# Editing a nanobody against a clostridial FeoA-like domain

An arginine on a β-strand is the most distinctive residue of this site, offering a binder both a charged side chain and an accessible backbone. Beside it, a phenylalanine and several leucines form a nonpolar patch between strand and helix. The target is a ferrous iron transporter FeoA-like domain-containing protein from Clostridia, and the binder is a nanobody (VHH).

Target sequence: MTLKQGKNNQTYQVLSIKTEQKLERRLEALGLTQGTHITILNNDKKGSLTAKFRGTRFALGKRIADHIEVKEVPCS

Starting nanobody: QLQLVESGGGLVQAGGSLRLSCTASGSGYNMGWFRQGPGKEREFVAVIDWDGVTTYYVDSVKGRFTISRDNAKNTLYLQMNSLKSEDTAVYYCAAIDLLEDPTIYWGKGTRVTVSS

Here is the predicted structure of the unmutated complex.
Amino acid sequence: MTLKQGKNNQTYQVLSIKTEQKLERRLEALGLTQGTHITILNNDKKGSLTAKFRGTRFALGKRIADHIEVKEVPCS
Amino acid sequence: QLQLVESGGGLVQAGGSLRLSCTASGSGYNMGWFRQGPGKEREFVAVIDWDGVTTYYVDSVKGRFTISRDNAKNTLYLQMNSLKSEDTAVYYCAAIDLLEDPTIYWGKGTRVTVSS
Repeated sequence: MTLKQGKNNQTYQVLSIKTEQKLERRLEALGLTQGTHITILNNDKKGSLTAKFRGTRFALGKRIADHIEVKEVPCS
Repeated sequence: QLQLVESGGGLVQAGGSLRLSCTASGSGYNMGWFRQGPGKEREFVAVIDWDGVTTYYVDSVKGRFTISRDNAKNTLYLQMNSLKSEDTAVYYCAAIDLLEDPTIYWGKGTRVTVSS
């Protein structure tokens, strides 16, 4: 599944980022890489997806979120 | 194109304090500080979200550095206390856009030198 399909208040782990190398490097500089945990805070129809990773809230474009493959993190 | 201008760098003795500023020509970004020490790659220091609610710091600066912003002035701050020689670096302001055309905008950097 991709991050674009994520549900509010669910945590996901990044499996891969399938995008051009320049964008992948920029995301890596922010700490968004394979293995990163991301929690969806808001994913409505109208806007960007709001997510939290590495302790900080980010607004992500839906197109970017669709290039991030994730898996659901089991309940701790 | 977004413009970022850092200021406030300088020479300071170990244990001292310094406040960095970064003025942006636009608003609505997550913003952060990165630094590059001599012979090292640029490393993450701190980040703050667009309205100042959530922040994150690299472990080596937790409790010593404070990131803040004044959105009325489009200005980002880094308060650096209890400075160590290891903090010597060029400090870069960054504005982060992960929307339609994802990019990180970088400032030119301001030099911080911590003497013992």

All structures and effects described here come from computation, not from experiment. Residues are numbered sequentially along each chain, without an antibody numbering scheme. Each design makes one edit to the best design so far and is compared with it, and only improvements are carried forward.

## Design 1: N30D

The binder's Asn30 hydrogen-bonds to the backbone of target Arg57 and rests against target Phe58. With aspartate here, predicted affinity falls sharply, and the nanobody can no longer be placed reliably. Aspartate has a similar shape but no amide NH2, so the position probably needs a hydrogen-bond donor or cannot tolerate charge beside the ring.

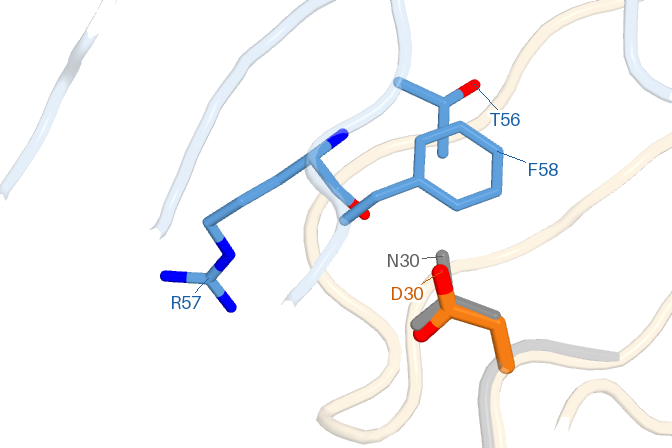
N30D laid onto the earlier design's pose, with the old side chain in gray, the new one in orange, and target Thr56, Arg57 and Phe58 in blue. These views use one predicted model apiece and draw its polar contacts as dashes; the text follows the consensus of the predictions, so the two can differ.

## Design 2: I104L

Binder Ile104 lies against Arg26 and Leu30 on a target helix. Its isomer leucine underperforms in silico. It touches the same residues, so the contacts do not explain the loss, though the shifted branch may fit less snugly.

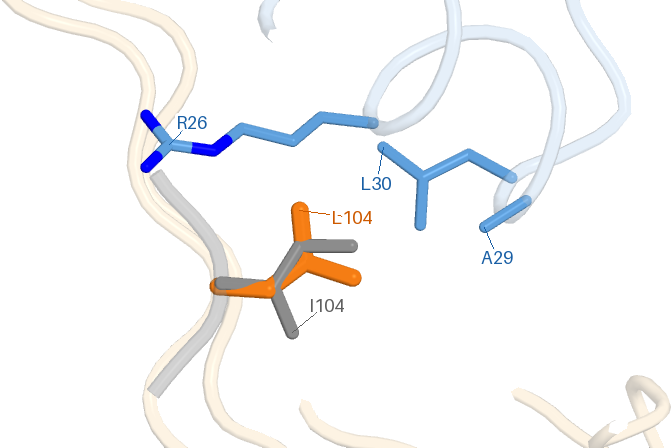
I104L beside target Arg26, Ala29 and Leu30.

## Design 3: W50S

The binder's Trp50 leans on target Arg57 and Phe58. Serine makes a far poorer predicted binder, with no dependable binding mode. An indole offers a broad face to both arginine and aromatic side chains, which a small hydroxyl group presumably cannot replace.

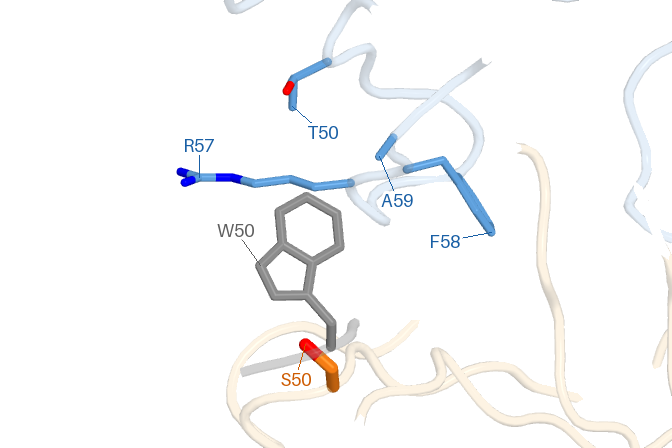
W50S with target Thr50, Arg57, Phe58 and Ala59.

## Design 4: T54H

Binder Thr54 forms a hydrogen bond with the main chain of target Arg57. Histidine is predicted to be deleterious. The resulting complex is too uncertain to read contacts from, but the bulkier ring probably cannot reproduce the short reach of the hydroxyl.

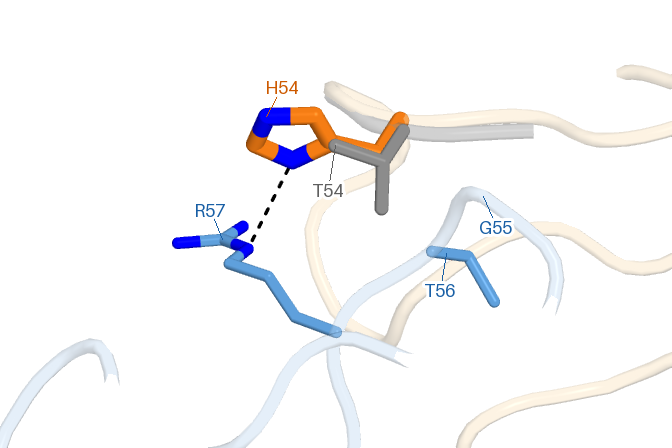
T54H near target Gly55, Thr56 and Arg57.

## Design 5: P102G

Binder Pro102 touches target Leu23 and Ile64, while its backbone hydrogen-bonds to target Arg26. With glycine, the modelled interaction gets stronger, and P102G is carried forward. The hydrogen bond survives and the nonpolar contacts disappear. Perhaps the ring was crowding these helical residues, or glycine lets the loop adopt a more comfortable conformation.

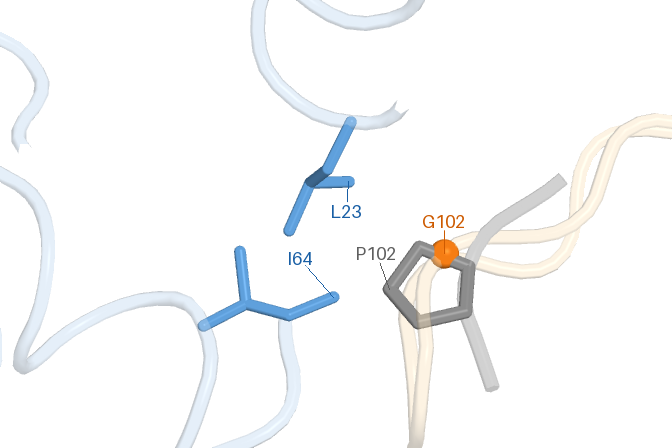
P102G opposite target Leu23 and Ile64.

## Design 6: D51E

The binder's Asp51 makes a salt bridge with target Arg57. Lengthening it to glutamate is predicted to be neutral, so aspartate stays. The salt bridge persists, suggesting that charge matters more here than exact reach.

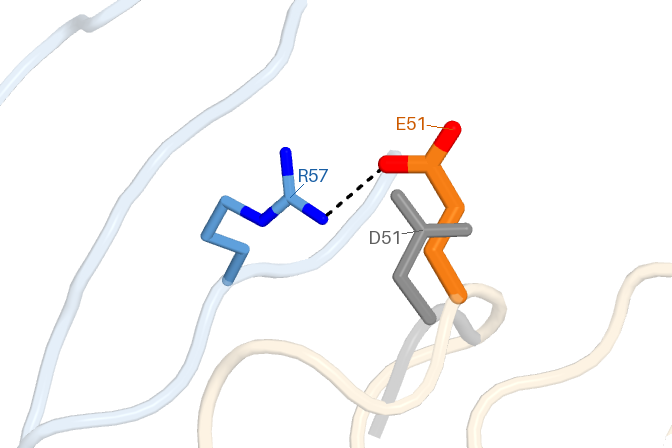
D51E alongside target Arg57.

## Design 7: L98Q

Binder Leu98 sits among target Leu27, Leu30, Phe58 and Leu60, with a main-chain hydrogen bond to the backbone of target Gly61. Glutamine underperforms badly in silico, and no convincing arrangement of the complex emerges. The likely cost is burying a polar amide among side chains that cannot hydrogen-bond to it.

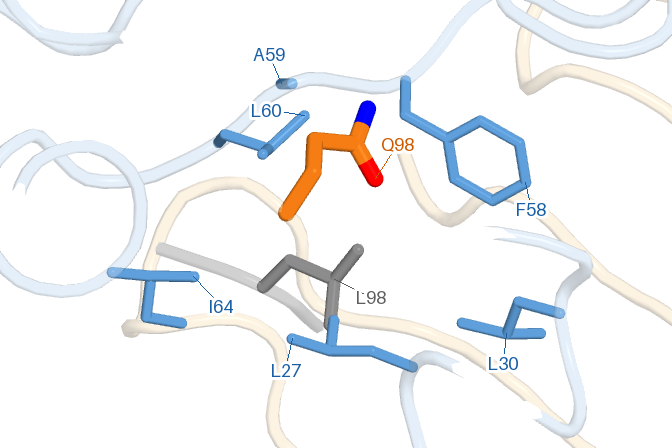
L98Q laid onto the earlier design's pose, amid target Leu27, Leu30, Phe58 and Leu60.

## Design 8: D49N

Binder Asp49 lies against target Arg57 and forms a salt bridge with it. Asparagine makes the modelled interaction much weaker and leaves the nanobody's placement uncertain. Since the size hardly changes, loss of the negative charge is the most plausible cause.

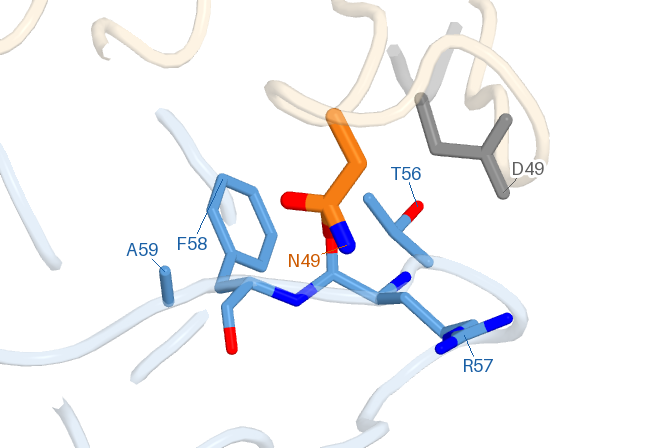
D49N with target Thr56, Arg57, Phe58 and Ala59.

## Design 9: L99Y

The binder's Leu99 contacts Ala59 on the target strand. Predicted affinity falls when it becomes tyrosine. The new residue reaches target Ser48 and gains a backbone-to-backbone hydrogen bond with Ala59, so the contacts alone do not account for the result. The ring may simply be too bulky for this spot.

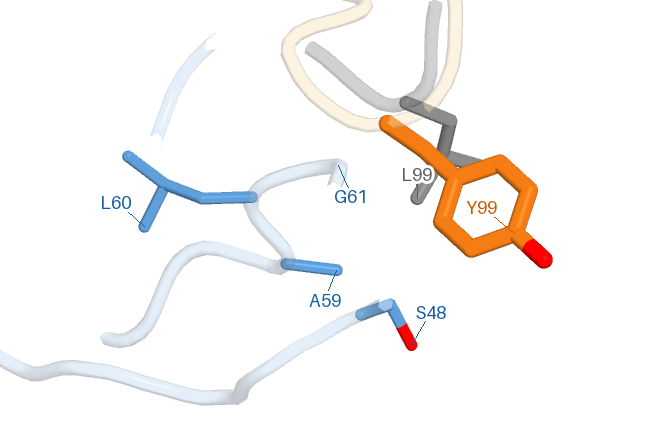
L99Y near target Ser48, Ala59, Leu60 and Gly61.

## Design 10: T55V

Binder Thr55 only grazes target Gly55 and Thr56. Valine leaves predicted affinity essentially unchanged and is not adopted. Its contact is just as faint, so the exchange of hydroxyl for methyl probably happens too far out to matter.

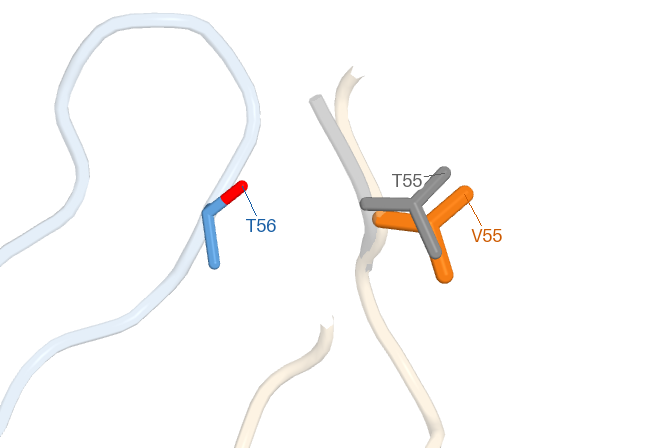
T55V next to target Thr56.

## Design 11: W50S

Serine replaces binder Trp50, the ring against target Arg57 and Phe58, this time in a nanobody carrying P102G. The edit is again predicted to be strongly deleterious, and the complex has no well-defined geometry. Glycine at position 102 apparently cannot make up for the missing aromatic surface.

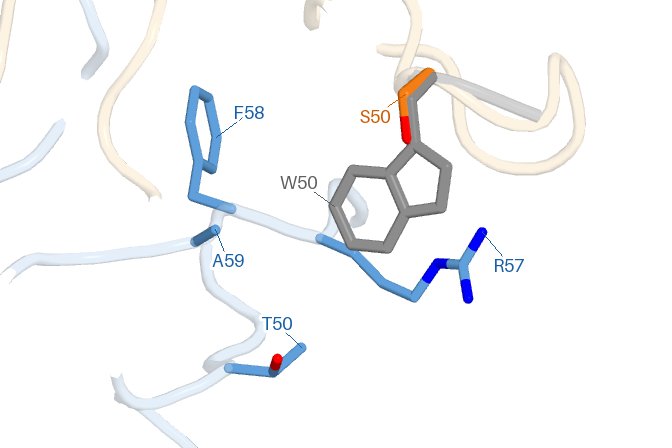
W50S laid onto the earlier design's pose, with target Thr50, Arg57, Phe58 and Ala59.

## Design 12: L99T

Binder Leu99, which touches target Ala59, becomes threonine. This design outperforms the best design so far in silico, and the run continues from P102G+L99T. Threonine keeps the Ala59 contact and adds target Ser48. Tyrosine also reaches that serine, so the gain more likely reflects a compact, polar side chain suiting its small neighbours than the added contact itself.

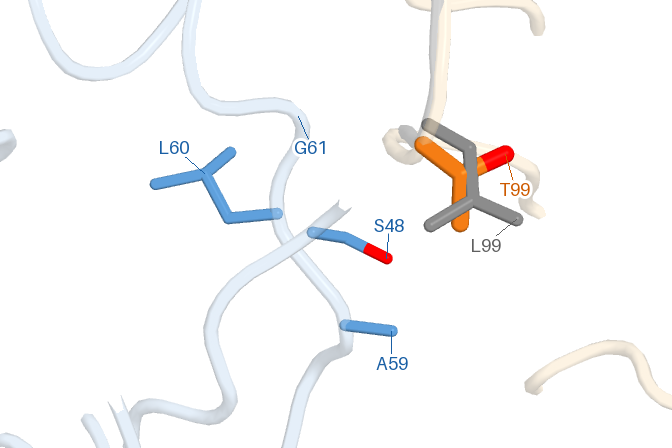
L99T beside target Ser48, Ala59, Leu60 and Gly61.

## Design 13: T54D

In the best design so far, binder Thr54 rests on target Thr56 and hydrogen-bonds to the Arg57 backbone. Aspartate gives a poorer predicted binder. It keeps the Thr56 contact and forms salt bridges with target Lys52 and Arg57, but loses the backbone bond. Meanwhile, binder Asp49 picks up Thr56 and its own bond to the Arg57 backbone. The new interactions may not repay the loss of the hydroxyl and the crowding of another carboxylate near the binder's Asp49 and Asp51.

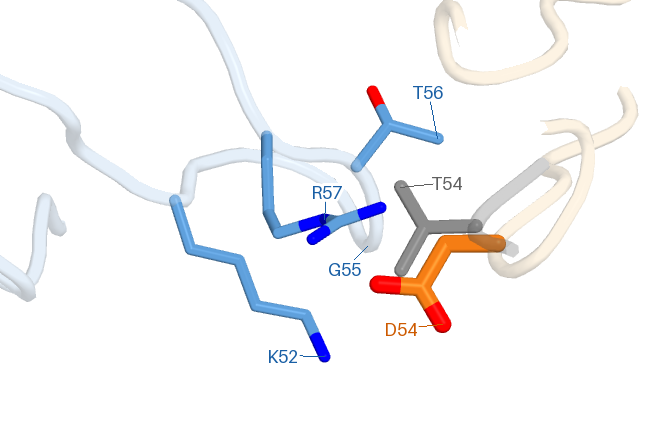
T54D with target Lys52, Gly55, Thr56 and Arg57.

## Design 14: D51Y

Tyrosine takes the place of binder Asp51, a salt-bridge partner of target Arg57. Predicted affinity falls steeply. The ring merely brushes the arginine, and the salt bridge is gone. Together with the tolerance for glutamate, this points to a need for negative charge.

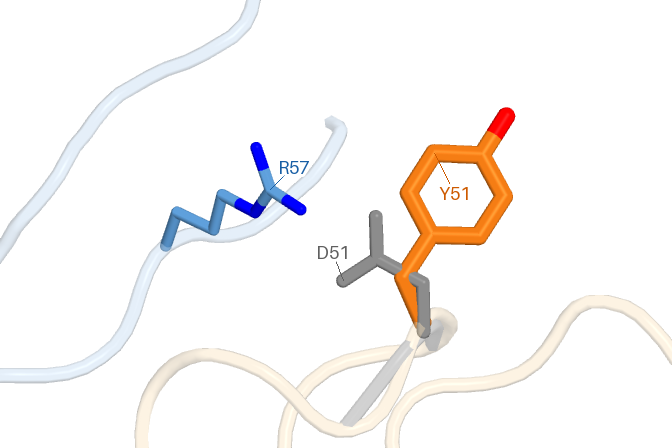
D51Y near target Arg57.

## Design 15: D101T

The binder's Asp101 has only glancing contact with target Leu23, Arg63 and Ile64. With threonine the modelled interaction holds about steady, so aspartate is retained. Threonine skims Leu23 and Ile64, and neither side chain seems to contribute much in this setting.

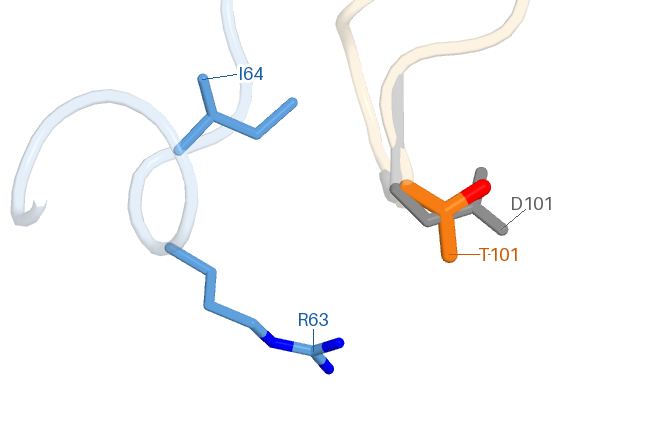
D101T beside target Arg63 and Ile64.

## Design 16: G102S

Binder Gly102 meets the target through a backbone hydrogen bond to Arg26. Serine underperforms in silico by a wide margin. It keeps that bond and restores the contacts with target Leu23 and Ile64 seen with proline. Both residues that make these contacts fare worse than glycine, suggesting either little room for a side chain or a backbone shape that suits glycine best.

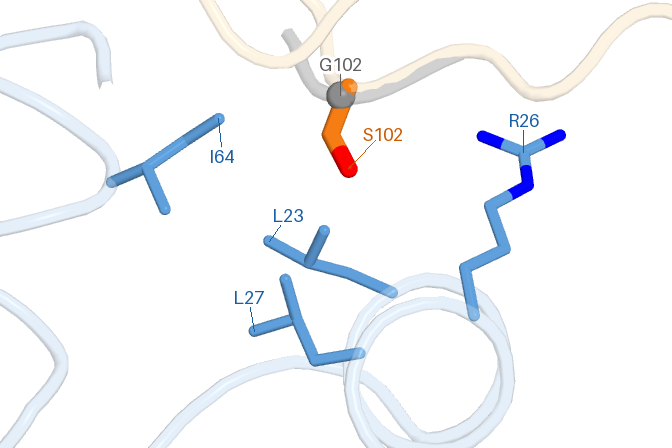
G102S among target Leu23, Arg26, Leu27 and Ile64.

## Design 17: L98F

Phenylalanine replaces binder Leu98 in the patch formed by target Leu27, Leu30, Phe58 and Leu60. Predicted affinity rises, making P102G+L99T+L98F the best design so far. The new residue keeps those contacts and the backbone bond to target Gly61, and also reaches target Arg26. Elsewhere, binder Val47 now touches target Leu30. A larger nonpolar side chain probably fills the patch more completely.

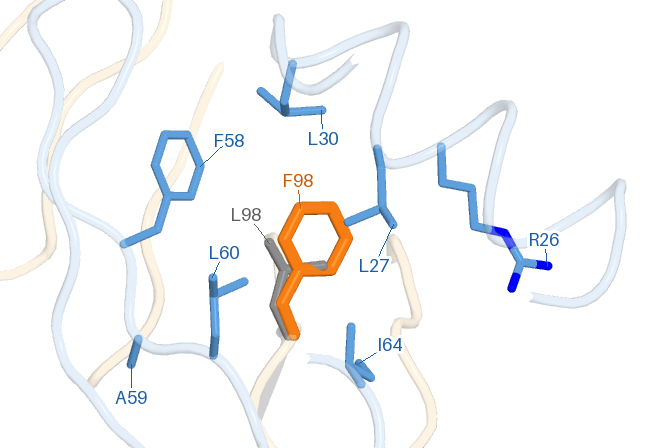
L98F amid target Arg26, Leu27, Leu30, Phe58 and Leu60.

## Design 18: D49I

Binder Asp49, paired with the charge of target Arg57, becomes isoleucine. The result is a much poorer predicted binder whose position on the target is unresolved. Polar and nonpolar uncharged replacements both fare badly, which strengthens the inference that the carboxylate is needed.

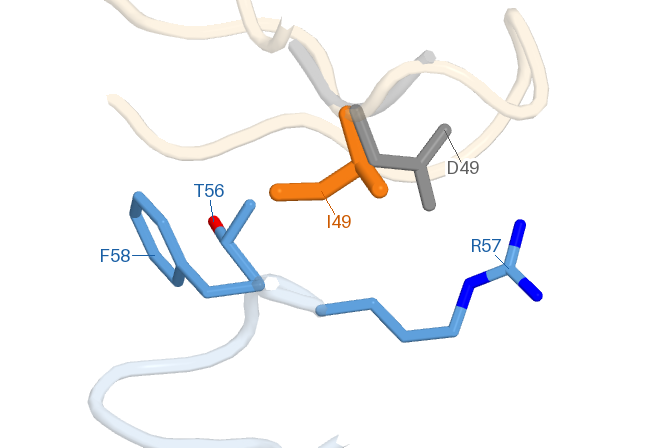
D49I laid onto the earlier design's pose, with target Thr56, Arg57 and Phe58.

## The final design and what the target wants

The best design overall is L98F+L99T+P102G, a far better predicted binder than the starting nanobody, with a confidently modelled interface.

Final nanobody: QLQLVESGGGLVQAGGSLRLSCTASGSGYNMGWFRQGPGKEREFVAVIDWDGVTTYYVDSVKGRFTISRDNAKNTLYLQMNSLKSEDTAVYYCAAIDFTEDGTIYWGKGTRVTVSS

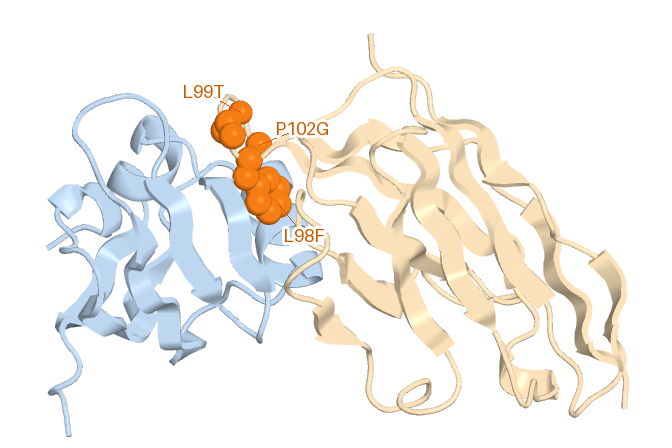
The whole final complex, with the target in pale blue, the binder in pale orange, and the side chains that differ from the start as orange spheres.

Around target Arg57 and Phe58, the predictions favor a binder with aspartate at 49, either acidic residue at 51 and tryptophan at 50. They also favor uncharged hydrogen-bonding residues, Asn30 and Thr54, facing the arginine's backbone.

At the target's nonpolar patch, they favor a large hydrophobic residue at binder position 98, with phenylalanine ahead of leucine. The surrounding loop does best with compact threonine at 99, glycine at 102 and isoleucine at 104. Positions 55 and 101 tolerate the edits tried, although binder Asp101 forms a salt bridge with target Arg63 in the final model and is not retested there.

The predictions argue against removing the charge at 49 or 51, adding one at 30 or 54, stripping the ring from 50 or burying a polar group at 98. They also disfavor the rings tried at 54 and 99, and even a small side chain at 102. Extra contacts alone are a poor guide on this surface, where the predicted gains seem to come from matching each side chain's size and polarity to its surroundings.